# Substitutions in a nanobody against a DUF596 protein

The target was a DUF596 domain-containing protein from Enterobacterales.

Target sequence: MEIKTVCDAVSESACGLSIGAVWQHISVECAHIPDNDAFRVEVFFTLLERLMNEGKIRLASGGEYLGGTHGQQLQQLKDAWPRGNSEDEFDDLDDTGYWFLARSPAGIVWIMPDGREIWT

Starting nanobody, numbered sequentially along the chain: QVQLVESGGGLVQAGGSLRLSCAASGLTLSTNNMAWFRRAPGKEREFVAAINWSSGRTYYADSVKGRFTISRDHAKNTVSLQMNSLRPEDTAVYYCAAGALRRVLGRKYFLGFAYWGQGTRVTVSA

A model of the two together, with the target as the first chain:
Amino acid sequence: MEIKTVCDAVSESACGLSIGAVWQHISVECAHIPDNDAFRVEVFFTLLERLMNEGKIRLASGGEYLGGTHGQQLQQLKDAWPRGNSEDEFDDLDDTGYWFLARSPAGIVWIMPDGREIWT
Amino acid sequence: QVQLVESGGGLVQAGGSLRLSCAASGLTLSTNNMAWFRRAPGKEREFVAAINWSSGRTYYADSVKGRFTISRDHAKNTVSLQMNSLRPEDTAVYYCAAGALRRVLGRKYFLGFAYWGQGTRVTVSA
């Protein structure tokens, strides 16, 4: 399964949802792939970068949009990325999904085609 | 469908304890994602603790780890939050929340925490 195929599916299914839901939807799409932790992380950052570059999302923290380039913003997430366990509960949040709830340095704001912003 | 009602809030001195309870009701409690969130005056709502309803696996925000314990009781259909060693910064309205899922041929897509109780107020005095 190609990264583009997963990114296309999740960009549709998780539109309007939180950053943890994006991760969970990627996990669902990758459920058939053994040892998929590194692949899911690659898909996750590929998808976020694509959506940011297309103007479909922005990253924010504490009610404020993140500054810097898209690469700098994504690096903040990469630097904070947890090294915890990843349990295989693809129809529920895993340890990384709960990390987004507890400690995420940023969340997603969706920019809808009509310009409406969905702060997750 | 899903209804959540919190109880157990109140006024307590720093270092004290409180136990919050969340009664869940509805035709089907289809999600395993149960959580407590809190909102302090003038602040955004923040995650406190979560529990997987089926497995009992728990997750905690760093600020409460070691002091708070989330648990569930299948017989009473409740989720509880035992709060020990309370601090003034724990003062907030505490909310019970449940996840929503979209099911597609056995796959479950998390849609976020969509079901919320009314909240119960906890005040911790110095």
């Amino acid at each position: 399964m190609e990264i583009k195929t997963v990114c296309d599916a999740v960009s549709e299914s998780a539109c309007g949802l939180s950053i943890g839901a994006v991760w969970q939807h990627i996990s669902v799409e990758c459920a058939h792939i053994p040892d998929n932790d590194a692949f899911r992380v690659e898909v996750f950052f590929t998808l976020l970068e694509r959506l940011m570059n297309e103007g479909k999302i922005r990253l924010a923290s504490g009610g404020e949009y993140l500054g810097g380039t898209h690469g700098q913003q994504l690096q903040q997430l990469k630097d904070a990325w947890p090294r915890g366990n990843s349990e295989d509960e693809f129809d529920d949040l895993d340890d990384t999904g709960y990390w987004f709830l507890a400690r995420s340095p940023a969340g997603i704001v969706w920019i809808m085609p009509d310009g409406r912003e969905i702060w997750t | 469908q899903v209804q959540l009602v919190e109880s157990g809030g109140g006024l307590v001195q720093a270092g004290g304890s409180l136990r919050l309870s969340c009664a869940a009701s509805g035709l089907t409690l289809s999600t395993n994602n149960m959580a407590w969130f809190r909102r302090a005056p003038g602040k955004e709502r923040e995650f406190v603790a979560a529990i997987n309803w089926s497995s009992g696996r728990t997750y905690y925000a760093d600020s409460v780890k070691g002091r708070f314990t989330i648990s569930r009781d299948h017989a009473k259909n409740t989720v509880s939050l035992q709060m020990n060693s309370l601090r003034p910064e724990d003062t907030a309205v505490y909310y019970c929340a449940a996840g929503a899922l979209r099911r597609v041929l056995g796959r479950k897509y998390f849609l976020g925490f969509a079901y919320w109780g009314q909240g119960t107020r906890v005040t911790v005095s110095a």

All structures and binding outcomes here were computed, and none was checked by experiment.

## Y59S

Tyr59, in the binder's CDR2, rested against target Asp95 and Tyr98. With Y59S, the predicted hold on the target was essentially unchanged. Serine kept the Tyr98 contact but lost Asp95, and binder Asn32 let go of target Asp92. The ring seemed dispensable, but the starting sequence remained the working design.

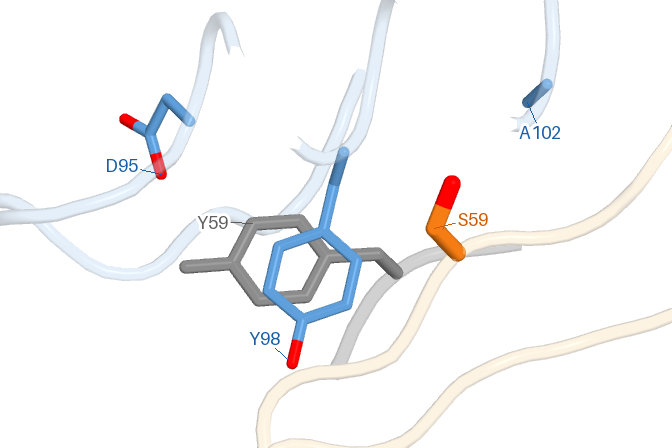
Y59S, with the old side chain gray, the new one orange, and target Asp95, Tyr98 and Ala102 blue. In every panel, a dashed line is a polar contact in that particular model; the text follows the consensus of the predictions, so the two can differ.

## Y109F/L111F

In CDR3, Tyr109 lay against target His25 and Val28 and hydrogen-bonded to Glu29, while binder Leu111 grazed target Leu17. Y109F/L111F left the nanobody a far weaker predicted binder and was dropped. The mutant could not be placed reliably. Losing the hydroxyl that bonded to Glu29 may have mattered, as may the added bulk at 111.

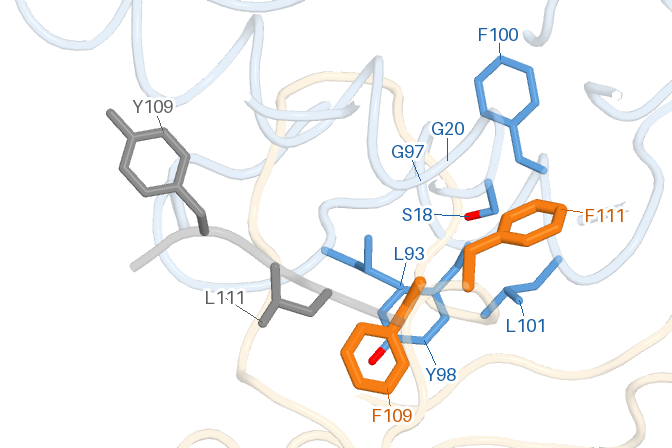
Y109F/L111F laid onto the earlier pose, with target Ser18, Leu93, Tyr98 and Leu101.

## N32D/R107G

Asn32 in CDR1 hydrogen-bonded to target Asp92, and Arg107 in CDR3 touched target Val28 and formed a salt bridge with Glu29. The N32D/R107G mutant was predicted to be far less able to bind and was discarded. No dependable pose emerged. Both substitutions made the binder more negative beside acidic target residues, a plausible cause.

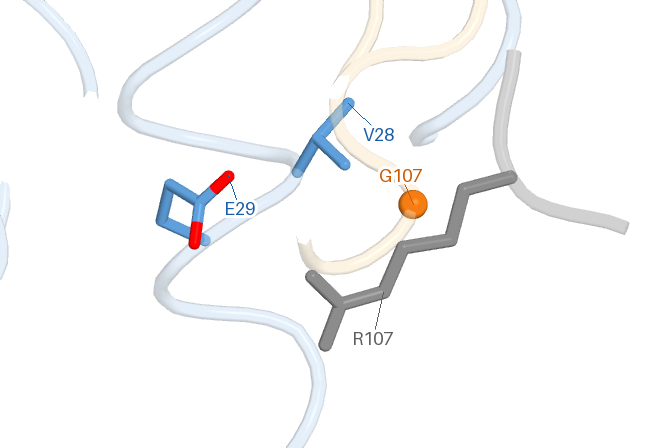
R107G laid onto the earlier pose, beside target Val28 and Glu29.

## N32G/F110Y

This mutant changed Asn32, the partner of target Asp92, along with Phe110 in CDR3, which contacted target Ala21, Gln24 and Leu93. Computed binding after N32G/F110Y was about the same, and neither was kept. Tyr110 preserved those contacts and the backbone hydrogen bonds to target Gln24 and His25. Gly32 only brushed Asp92, suggesting that the old hydrogen bond contributed little.

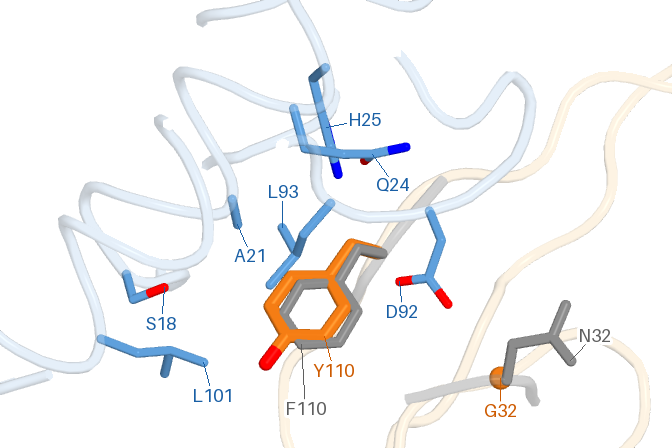
N32G/F110Y, with target Ala21, Gln24, His25, Asp92 and Leu93.

## S55N/F113D

Ser55 in CDR2 just reached target Glu89, and Phe113 in CDR3 sat on target Leu101. Introducing S55N/F113D sharply decreased predicted affinity, and the pair was rejected. The complex could not be modelled with confidence. A carboxylate against leucine was the likelier problem, though neither substitution was tested alone.

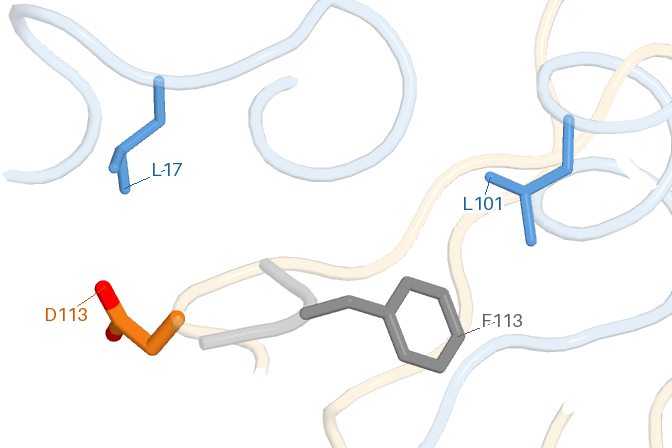
F113D laid onto the earlier pose, near target Leu17 and Leu101.

## G99E

Gly99 in CDR3 had no consistent contact with the target. With G99E, the predicted hold tightened greatly, and this became the working design. Glu99 lay against target Tyr98 and hydrogen-bonded to it, probably using space that glycine had left empty.

The pose also shifted. Binder Asn33 settled against Tyr98, while binder Arg57 gained a salt bridge and Tyr59 a hydrogen bond to target Asp94. Binder Asn32 left target Asp92, and Phe110 left target Ala21. Some of the benefit may have come from this rearrangement.

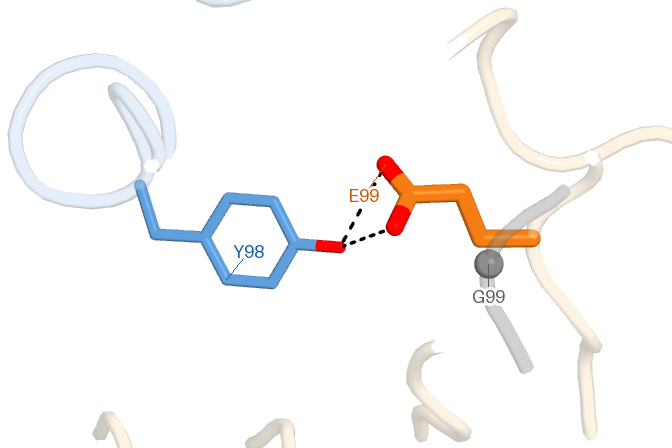
G99E, beside target Tyr98.

## N33L

Asn33 in CDR1 touched target Tyr98 and hydrogen-bonded to it. N33L left an about equally good binder in the prediction and was not adopted. Leucine kept the packing without the hydrogen bond, so the amide appeared unnecessary. Among other adjustments, binder Phe113 gained contact with target Leu101, and Tyr59 lost its bond to target Asp94.

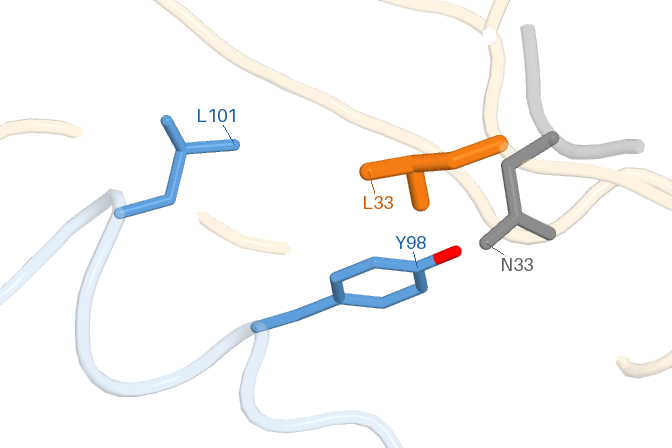
N33L, with target Tyr98 and Leu101.

## R57F/Y59N

In CDR2, Arg57 formed a salt bridge with target Asp94, while Tyr59 bonded to the same aspartate and leaned on target Tyr98. The R57F/Y59N mutant was expected to be far less able to bind and was set aside. It gave no trustworthy pose. Replacing both partners of Asp94 together may have undone this side of the interface.

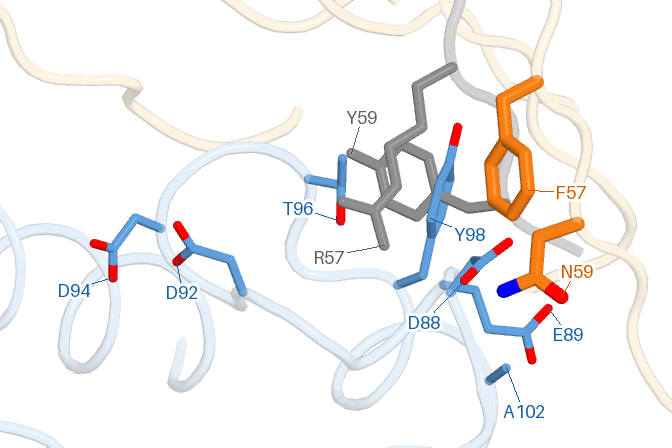
R57F/Y59N, with target Asp92, Asp94, Thr96 and Tyr98.

## Y59K

Here binder Tyr59, spanning target Asp94 and Tyr98, was changed alone. Predicted binding after Y59K was far weaker, so tyrosine stayed. The placement was too uncertain to read contacts from. Lysine might seem a natural partner for aspartate, but a flexible, charged chain perhaps fitted poorly against Tyr98.

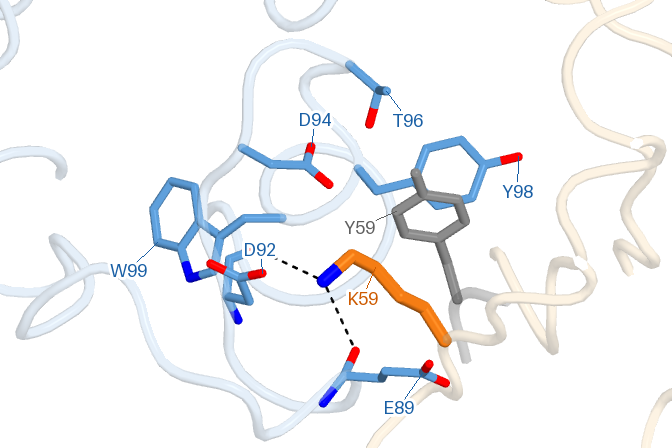
Y59K, with target Asp94, Thr96, Tyr98 and Trp99.

## R102H

Arg102 in CDR3 made only glancing contact with target Ser13. Introducing R102H left modelled affinity about unchanged, and the working design stood. Histidine found no lasting partner, as would suit a peripheral position.

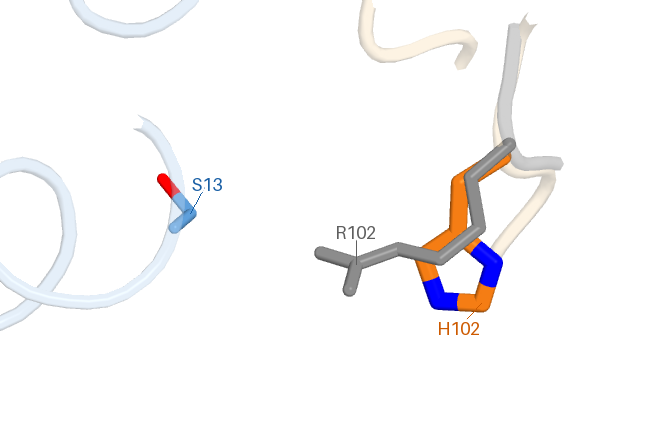
R102H, near target Ser13.

## T31N/N33A

In CDR1, Thr31 had no stable target contact, while Asn33 touched and hydrogen-bonded to target Tyr98. With T31N/N33A, the predicted hold tightened, and both joined G99E in the working design.

Ala33 sat against Tyr98 and bonded to it through the binder's backbone, while Asn31 skimmed target Thr96 and Tyr98. Binder Arg57 gained a hydrogen bond to the target's Asp92 backbone, the backbone of binder Tyr60 bonded to target Arg103, and Phe113 met target Leu101. Losses included binder Ala50's contact with Tyr98. The smaller alanine may have let CDR1 approach more closely, but its share could not be separated from that of Asn31.

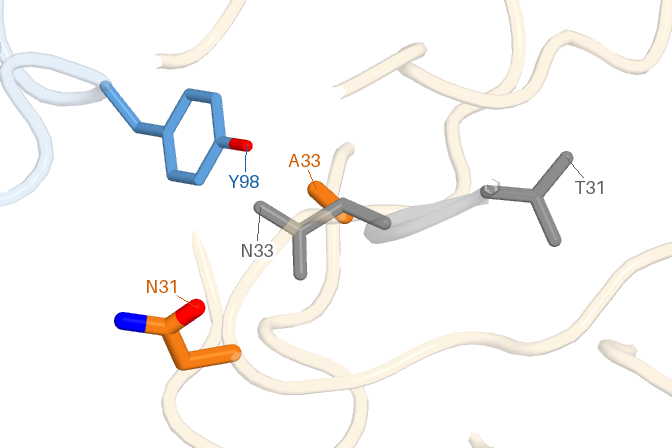
T31N/N33A, beside target Tyr98.

## N32Y

Binder Asn32 now only grazed target Tyr98. N32Y left a far weaker predicted binder and was rejected. Tyrosine made no steady contact, and binder Ala33 lost its backbone bond to Tyr98. The large ring may have disturbed the loop, although the contacts hardly explained so large a drop.

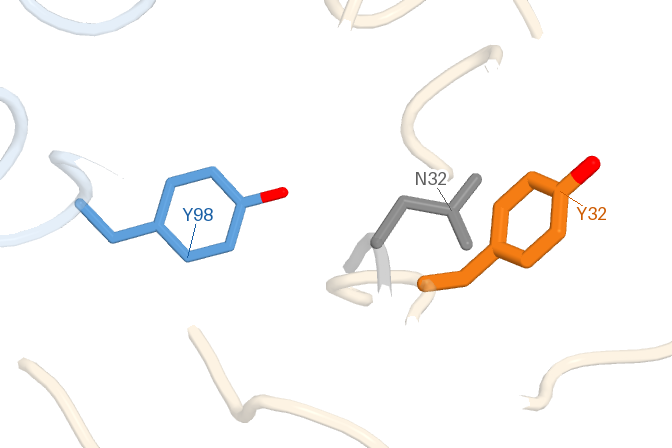
N32Y, near target Tyr98.

## Y59H

Binder Tyr59 now hydrogen-bonded to target Asp94 and Thr96 and lay against Asp94 and Tyr98. The Y59H mutant was predicted to be about as able to bind and was not carried forward. Histidine retained only the Tyr98 contact, as serine had earlier, suggesting that the hydroxyl's bonds were optional.

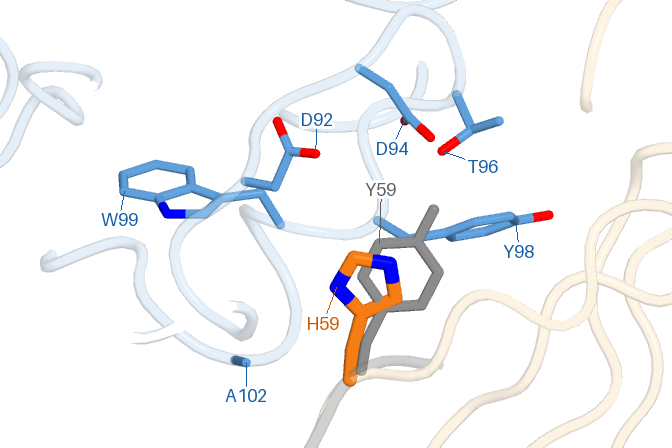
Y59H, with target Asp94, Thr96 and Tyr98.

## Y59Q/F113W

Binder Tyr59, with those same contacts, was replaced together with Phe113, which rested on target Tyr98 and Leu101. Computed binding after Y59Q/F113W was weaker, and the pair was dropped. Gln59 touched target Tyr98 and Ala102 without hydrogen bonds, and Trp113 kept only Leu101. Poorer packing around Tyr98, from either substitution, was a possible cause.

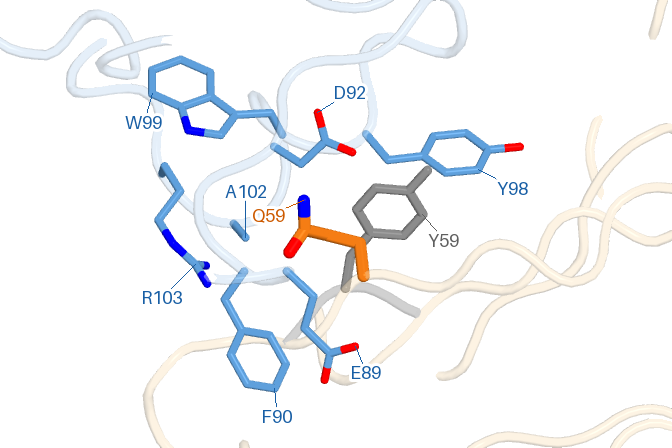
Y59Q, with target Tyr98, Trp99, Ala102 and Arg103.

## R107Y/F110T

Binder Arg107 paired with target Glu29 and bonded to the Val28 backbone, while binder Phe110 contacted target Gln24, Thr96 and Tyr98. Introducing R107Y/F110T decreased predicted affinity, and neither was retained. Tyr107 merely touched Val28. Thr110 kept the backbone bonds and met target Ala21 and Gln24, but no longer reached Thr96 or Tyr98. The lost salt bridge, the lost ring at 110, or both could have been responsible.

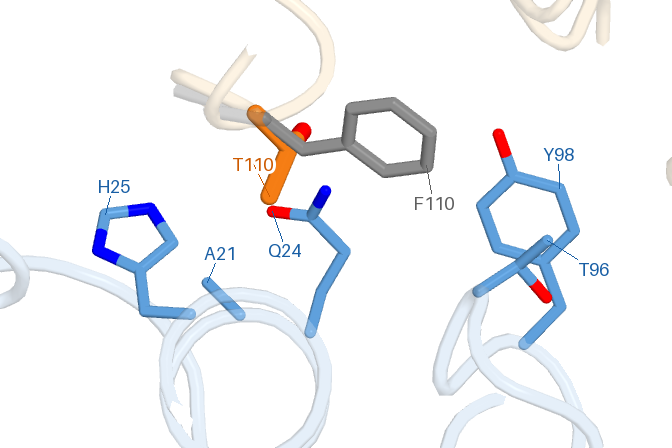
F110T, with target Ala21, Gln24, His25, Thr96 and Tyr98.

## N32D/Y109P

Binder Asn32 brushed target Tyr98, and Tyr109 still engaged target His25, Val28 and Glu29. With N32D/Y109P, the predicted hold loosened greatly, and the working design stood. No reliable pose was found. Proline removed the aromatic ring and may have distorted CDR3, though the new charge at 32 could also have contributed.

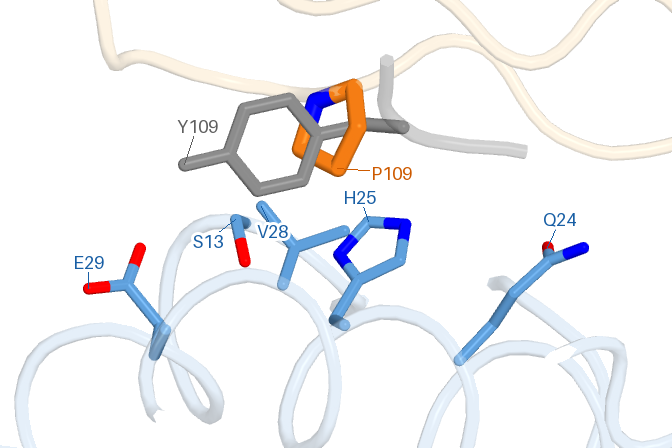
Y109P laid onto the earlier pose, with target Gln24, His25, Val28 and Glu29.

## What the target wanted from a binder

The best design was T31N/N33A/G99E, predicted to bind far better than the start, with a confidently modelled interface.

Final sequence: QVQLVESGGGLVQAGGSLRLSCAASGLTLSNNAMAWFRRAPGKEREFVAAINWSSGRTYYADSVKGRFTISRDHAKNTVSLQMNSLRPEDTAVYYCAAEALRRVLGRKYFLGFAYWGQGTRVTVSA

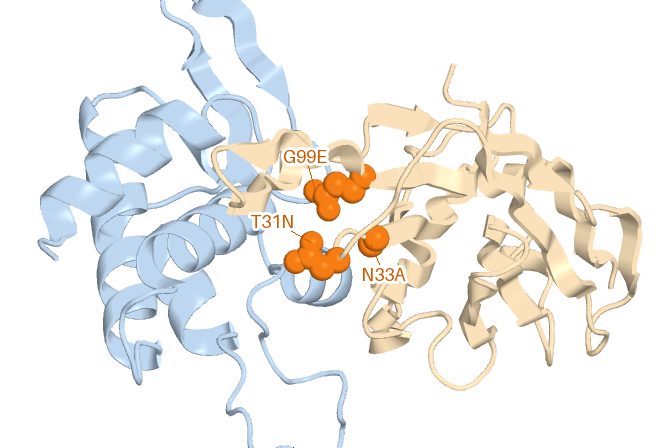
The final complex, with the target pale blue, the binder pale orange and the T31N/N33A/G99E side chains as orange spheres.

The predictions favored surrounding target Tyr98 with binder Ala33, Tyr59, Glu99, Phe110 and Phe113. Glutamate at 99 gave the clearest gain. Position 33 needed no polar side chain, and alanine there did best, in combination with Asn31. Position 59 accepted tyrosine, histidine or, in the starting pose, serine. Nearby, binder Arg57 paired with target Asp94, and framework Phe47, Asp62 and Lys65 made contacts that were never tested by substitution.

Along the target helix from Gln24 to Glu29, the favored designs kept backbone hydrogen bonds from binder residues 108 and 110, arginine at 107, tyrosine at 109 and an aromatic ring at 110.

The predictions argued directly against lysine at binder position 59 and tyrosine at 32. From paired substitutions only, they also discouraged aspartate at 32 or 113, replacing Tyr109, and removing the arginines that met target Glu29 and Asp94.